# Fitting an antibody to a PqqD family protein

How does an antibody grip a surface that is part grease and part charge? The target here was a PqqD family protein from Alicyclobacillus ferrooxydans, possibly a single domain of it. Its site mixed methionines and other nonpolar side chains with acidic residues, across strands, loops and a helical edge. A binder had to cover the nonpolar parts without leaving polar groups stranded away from water.

All the structures and binding effects that follow were computed, and none was measured.

The target sequence: MSCVYRWGAQVESVSVDEEWLVMDPENMSMTKLEDVAAFIWSRLQMPCTIDALVSRVVVEFDVSRAQAESDVVQFLNELQVMGLVERND

The starting antibody Fv: VH: QVQLVQSGGEVKKPGASVKVSCKASGYNTKYGFISWVRQAPGQGLEWMGWIIIQFGKTKYAQKVQGRVSMTIDTHTSTANMELRSLRSDDTAVYYCAKLTVLYDSSGSVDDESVWGQGTTVTVSS VL: DVVMTQSPLSLPVTLGQPASISCRSSQSVLNKMGETNLSWFQQRPGQSPRRLIYKVSNRDSGVPDRFSGSGSGTDFTLKISRVEAEDVGVYYCMQLYKGTWTFGGGTKVEIK

HC and LC mark the antibody's heavy and light chains, each numbered sequentially and not by an antibody convention. A script chose the substitutions, and each variant was compared with the baseline, the best design up to that point.

## 1. HC Y31M and HC S105Y

Versus the baseline, the variant with HC Y31M and HC S105Y was predicted to bind about equally well. In CDR-H1, methionine kept the tyrosine's contacts with target L21 and M30 but lost V16. In CDR-H3, serine had only grazed target K32, whereas tyrosine made a backbone hydrogen bond with it, lay against L33, A37, F75 and E78, and hydrogen-bonded to E78.

So a wider footprint brought no clear gain, perhaps because the two changes offset each other. Neither was kept.

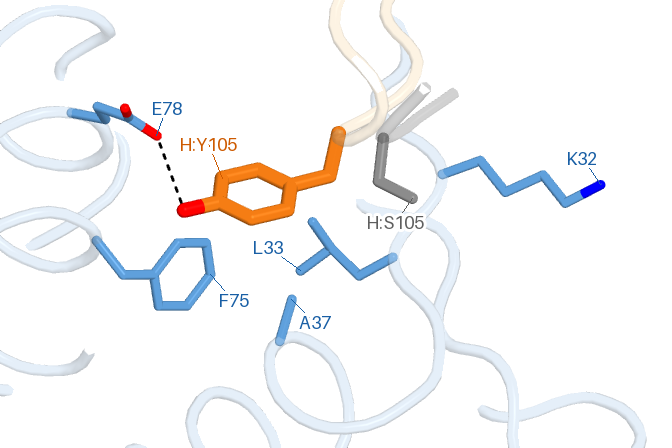
HC S105Y with target K32, L33, A37, F75 and E78, showing the old side chain in gray, the new one in orange and the target's residues in blue. These views use one predicted model apiece and draw its polar contacts as dashes; a bond that most other predictions lack is treated as absent in the text.

## 2. HC F33N and LC W101L

It seemed from the modelling that HC F33N and LC W101L together were unfavorable to binding. The CDR-H1 phenylalanine had rested on target M23, P25, M28 and S29, while asparagine only brushed M30. In CDR-L3, tryptophan had covered target M28, and leucine found no lasting contact.

Target M28 thus lost aromatic partners from both chains. That was a plausible cause, though the blame could not be divided, and the baseline stood.

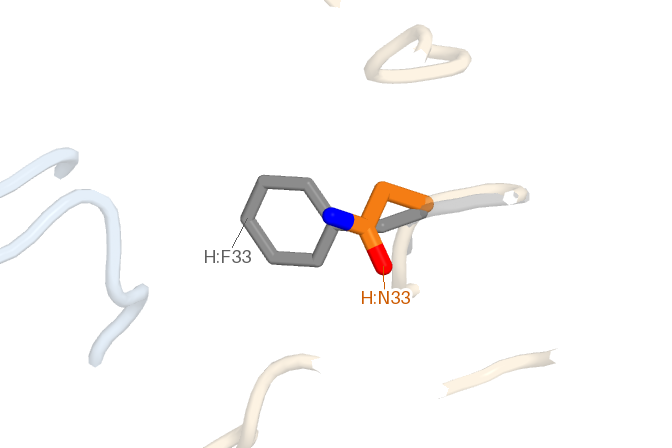
HC F33N, with the old binder laid onto the new pose and no target residue near enough to draw.

## 3. LC M33Q

As far as binding the target went, LC M33Q was predicted to be roughly neutral. This CDR-L1 methionine had leaned on target V81 and M82 at the helical edge. Glutamine instead hydrogen-bonded to target N27 and the backbone of M82. Polar contacts apparently made up for the nonpolar ones, but with no clear advantage, methionine stayed.

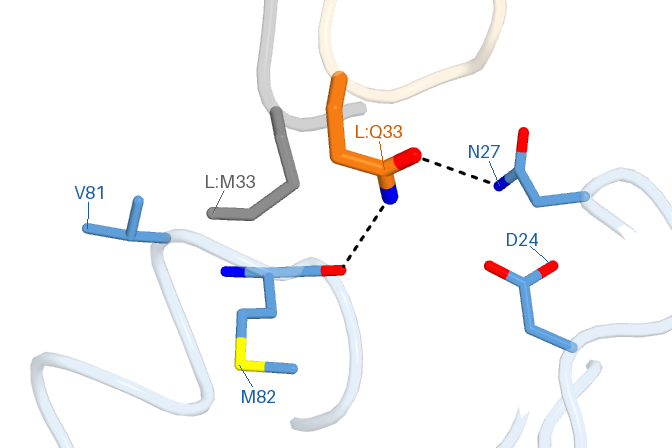
LC M33Q with target D24, N27, V81 and M82.

## 4. HC F33R

With HC F33R engineered into the binder, the target was predicted to find it a far looser partner. No reliable bound arrangement emerged, so there were no new contacts to read. The phenylalanine had sat among target M23, P25, M28 and S29, and putting a charge in that largely nonpolar spot probably cost too much in lost hydration. The substitution was dropped.

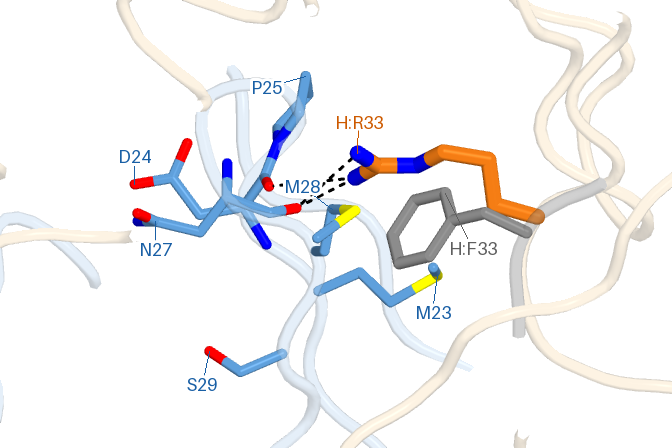
HC F33R with target M23, D24, P25, N27, M28 and S29.

## 5. HC I52N and HC D104P

Compared with the baseline, HC I52N with HC D104P was predicted to bind better. In CDR-H2, asparagine touched target M23 just as isoleucine had. In CDR-H3, proline largely gave up the aspartate's contact with target K32. Nearby, HC Q54 moved from target V14 to L21, and HC F55 gained L21 and M30, although HC Y31 lost M30 and HC F33 lost P25.

CDR-H2 may have settled more comfortably, or proline may have stiffened CDR-H3. The direct contacts did not explain the gain. Both substitutions entered the baseline.

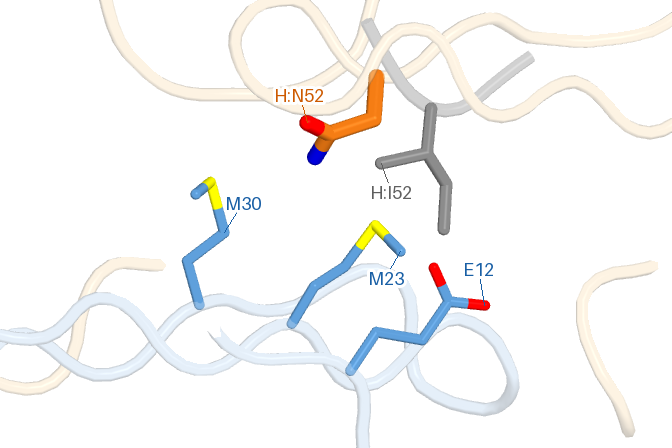
HC I52N with target E12, M23 and M30.

## 6. HC L102F

It appeared that HC L102F, placed in the new baseline, was favorable to predicted binding. Both side chains lay on target M30, but an aromatic ring offers a broad, polarizable face that suits methionine's sulfur and methyl group. The neighboring HC V101 also gained a backbone hydrogen bond with target M28, while HC S105 lost hydrogen bonds to the backbone of target K32 and E34.

This substitution came alone, so the credit was its own, plausibly through better coverage of M30. It was carried forward.

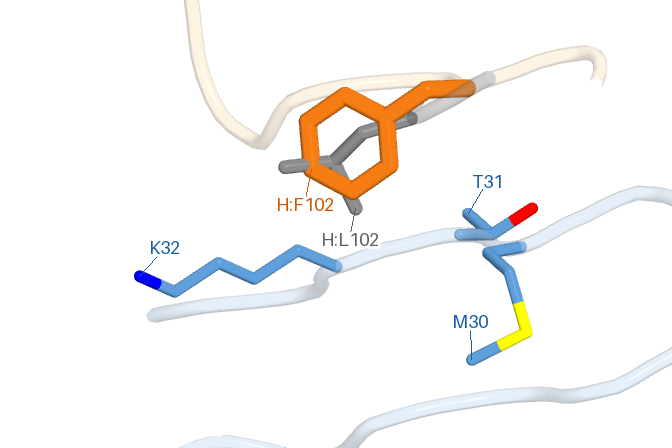
HC L102F with target M30, T31 and K32.

## 7. HC L99A, HC Y103H and LC G99F

For binding the target, the combination of HC L99A, HC Y103H and LC G99F was computed to be detrimental. HC position 99 hardly reached target M28 before or after. Histidine at HC 103 preserved the backbone hydrogen bonds with target M30 and K32 but lost the tyrosine's contact with S29. In CDR-L3, phenylalanine pressed against target Q10, P25 and E26, without the backbone hydrogen bond that glycine had made with E26.

Glycine can adopt backbone shapes that larger residues resist, so loop strain was one possible cause among several. None of the three was retained.

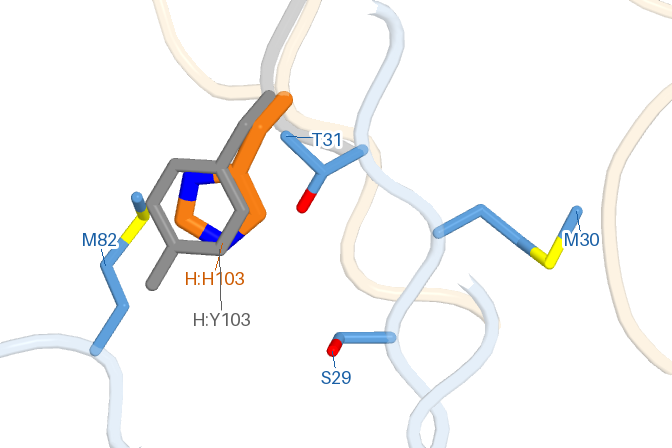
HC Y103H with target S29, M30, T31 and M82.

## 8. HC F33R

When HC F33R was built into the updated baseline, the target was again expected to find it a much looser partner. The phenylalanine now touched target M30 as well as M23, P25, M28 and S29, and the arginine variant once more gave no trustworthy complex. The same result in a second background strengthened the inference that this spot disfavored a buried positive charge. Phenylalanine remained.

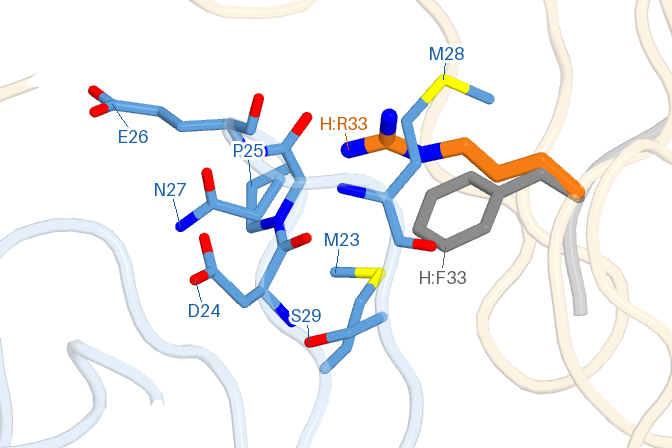
HC F33R laid onto the earlier design's pose, with target M23, D24, P25, E26, N27, M28 and S29.

## 9. HC F55L and HC T100R

Versus the baseline, HC F55L with HC T100R was predicted to bind far worse. HC F55 had spanned target E12, S13, V14, L21, M23 and M30, and HC T100 had also touched M30. The variant could not be placed on the target with confidence. Removing a broad ring or bringing a charge up to that methionine could each have been responsible, and both changes were discarded.

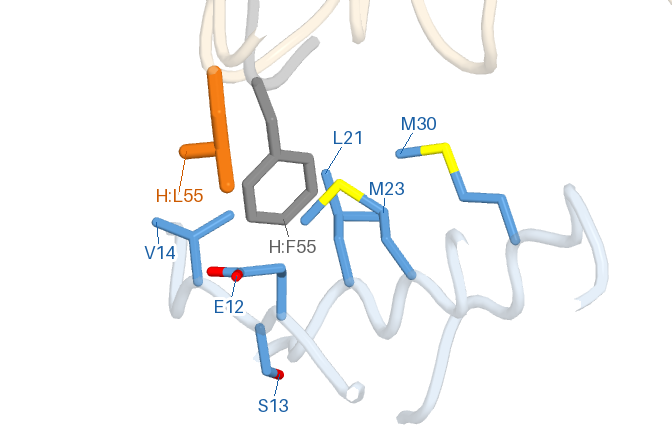
HC F55L with target E12, S13, V14, L21, M23 and M30.

## 10. HC N52T

It seemed from the prediction that HC N52T was strongly unfavorable to binding. Asparagine had rested on target M23, whereas threonine hydrogen-bonded to E12 and touched P25. HC F55 also came off M23, and HC K57 lost its salt bridge with target E12.

The new hydrogen bond apparently came at the price of shifting CDR-H2. Branching alone was an unlikely explanation, since the original isoleucine was also branched and had reached M23. Asparagine stayed.

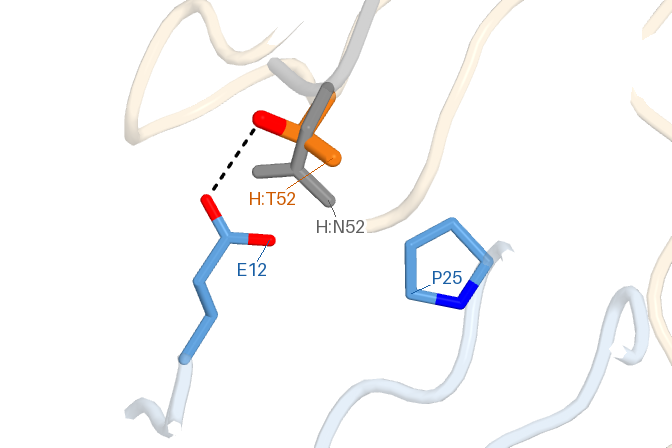
HC N52T with target E12 and P25, the old binder laid onto the new pose.

## 11. HC Y31F, HC F55L and LC L96F

As far as modelled binding went, HC Y31F, HC F55L and LC L96F together were highly detrimental. Phenylalanine at HC 31 kept target L21 and added M30. At LC 96 in CDR-L3, phenylalanine added target P25 and E26 to the leucine's N27 and M28. Leucine at HC 55, however, held only target E12 and V14, letting go of S13, L21, M23 and M30. HC N52 also left M23 and hydrogen-bonded to E12.

HC F55L had now appeared in two large predicted losses, which made it a suspect, although it was never tested alone. The baseline was unchanged.

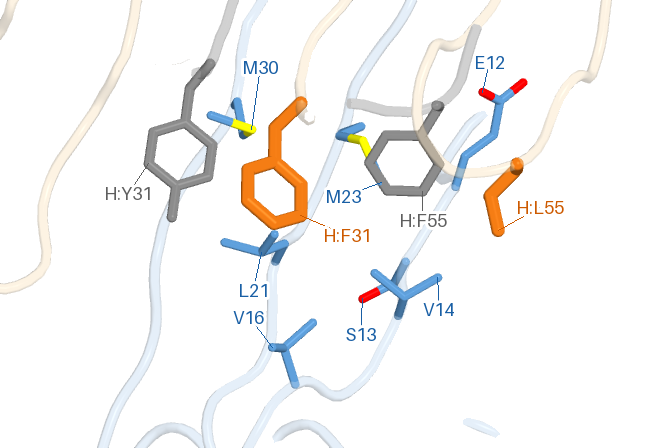
HC F55L and HC Y31F with target E12, S13, V14, V16, L21, M23 and M30.

## 12. HC W50M and HC V101F

With HC W50M and HC V101F installed, the target was predicted to find the binder a far looser partner. Methionine in CDR-H2 still touched target P25 and M28, as tryptophan had. Phenylalanine kept the valine's contact with target S29 and its backbone hydrogen bonds with M28 and M30.

Those unchanged partners explained little. Elsewhere, though, HC F33 lost target M23 and M30, and HC N52 again traded M23 for E12, hinting that the altered side-chain volumes disturbed the fit. Neither substitution was adopted.

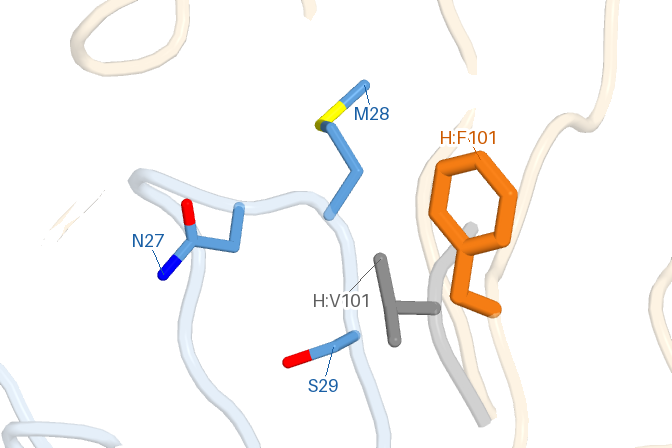
HC V101F with target N27, M28 and S29.

## 13. HC F33P and HC F102L

Against the baseline, HC F33P with HC F102L was predicted to bind much worse. Of the phenylalanine's broad patch at HC 33, proline reached only target M28. Leucine at HC 102 touched target M30 and K32, but reversed an earlier predicted gain. HC W50 also lost target P25, and HC N52 lost M23.

Proline is nonpolar, so the result suggested that HC 33 needed size and shape as well as hydrophobicity, though the reversion may have contributed. Both phenylalanines were retained.

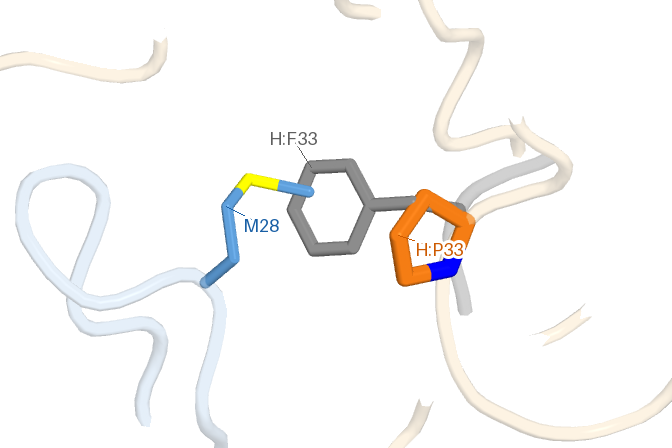
HC F33P with target M28, the old binder laid onto the new pose.

## 14. HC Q54F, HC F102W and LC M33N

The modelling suggested that HC Q54F, HC F102W and LC M33N, placed together in the baseline, were favorable to binding. Phenylalanine at HC 54 covered target V14 along with the glutamine's partner, L21. Tryptophan at HC 102 extended from target M30 across T31 and K32. Asparagine at LC 33 replaced nonpolar contact with target V81 and M82 by a hydrogen bond to the V81 backbone.

Wider aromatic coverage of the strands was a reasonable explanation, and the glutamine variant had already shown that LC 33 could be polar. No single substitution could claim the gain, and all three joined the baseline.

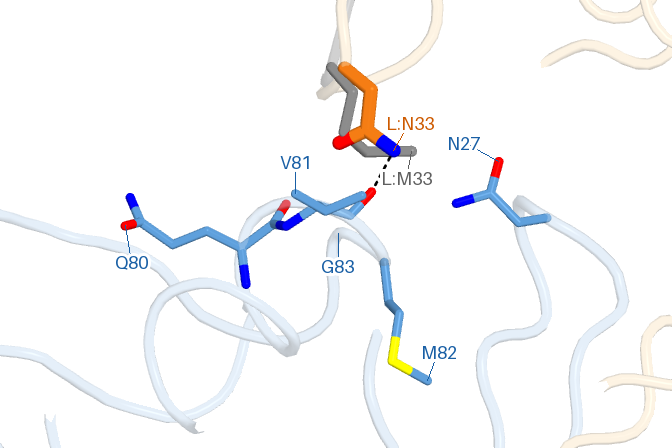
LC M33N with target N27, Q80, V81, M82 and G83.

## 15. HC Y31L, HC P104K and LC G99T

For binding the target, HC Y31L, HC P104K and LC G99T were predicted to be jointly detrimental. Leucine at HC 31 lost the tyrosine's hold on target L21 and M30. Lysine at HC 104 lay against target K32, which proline had only skimmed, bringing like charges together. Threonine at LC 99 made fuller contact with target P25 and E26 than glycine had.

HC F54 also lost target V14, and HC F55 lost L21 and M30. Uncovering that patch may have outweighed the additions, and the variant was set aside.

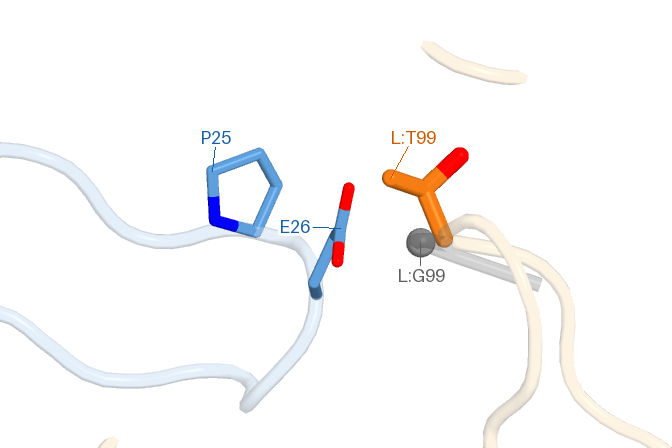
LC G99T with target P25 and E26, the old binder laid onto the new pose.

## The resulting design and the target's preferences

The best design was variant 14, which differed from the start by HC I52N, Q54F, L102W and D104P, and LC M33N. It was predicted to bind far better than the starting antibody, with a confidently modelled interface.

Its sequence: VH: QVQLVQSGGEVKKPGASVKVSCKASGYNTKYGFISWVRQAPGQGLEWMGWINIFFGKTKYAQKVQGRVSMTIDTHTSTANMELRSLRSDDTAVYYCAKLTVWYPSSGSVDDESVWGQGTTVTVSS VL: DVVMTQSPLSLPVTLGQPASISCRSSQSVLNKNGETNLSWFQQRPGQSPRRLIYKVSNRDSGVPDRFSGSGSGTDFTLKISRVEAEDVGVYYCMQLYKGTWTFGGGTKVEIK

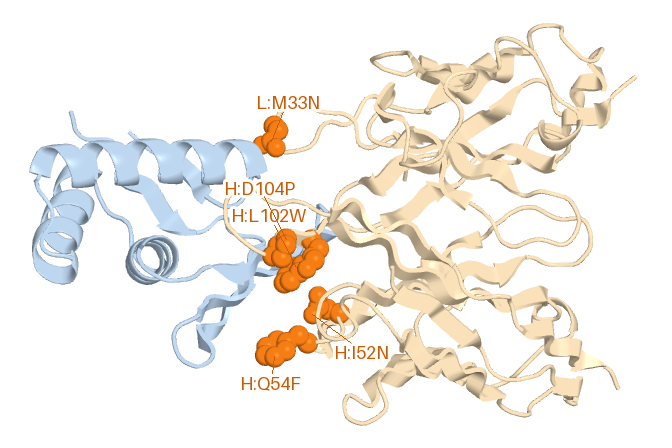
The final complex, with the target in pale blue, the binder in pale orange and the side chains that differ from the start as orange spheres.

Above all, the predictions favored aromatic rings over the target's nonpolar side chains. HC F33, HC W50 and LC W101 surrounded target M28, while HC Y31, F54 and F55 shared the patch formed by target V14, L21, M23 and M30. A ring at HC 102 covered M30 too. The evidence from single substitutions was clearest for phenylalanine over arginine at HC 33, phenylalanine over leucine at HC 102, and asparagine over threonine at HC 52.

Polar contacts completed the favored arrangement. HC V101 and Y103 paired with the backbone of the target strand from M28 to K32, and salt bridges joined HC K57 to target E12 and LC K32 to target E86. LC 33 accommodated either methionine or an amide.

The predictions argued against a charged or small residue at HC 33, and against changes that drew CDR-H2 away from target M23. More tentatively, because those substitutions came in groups, they discouraged shrinking HC W50 or F55, enlarging HC V101 or LC G99, and placing positive charge at HC 100 or 104. They favored extra contacts when the aromatic core stayed seated on the target's methionines.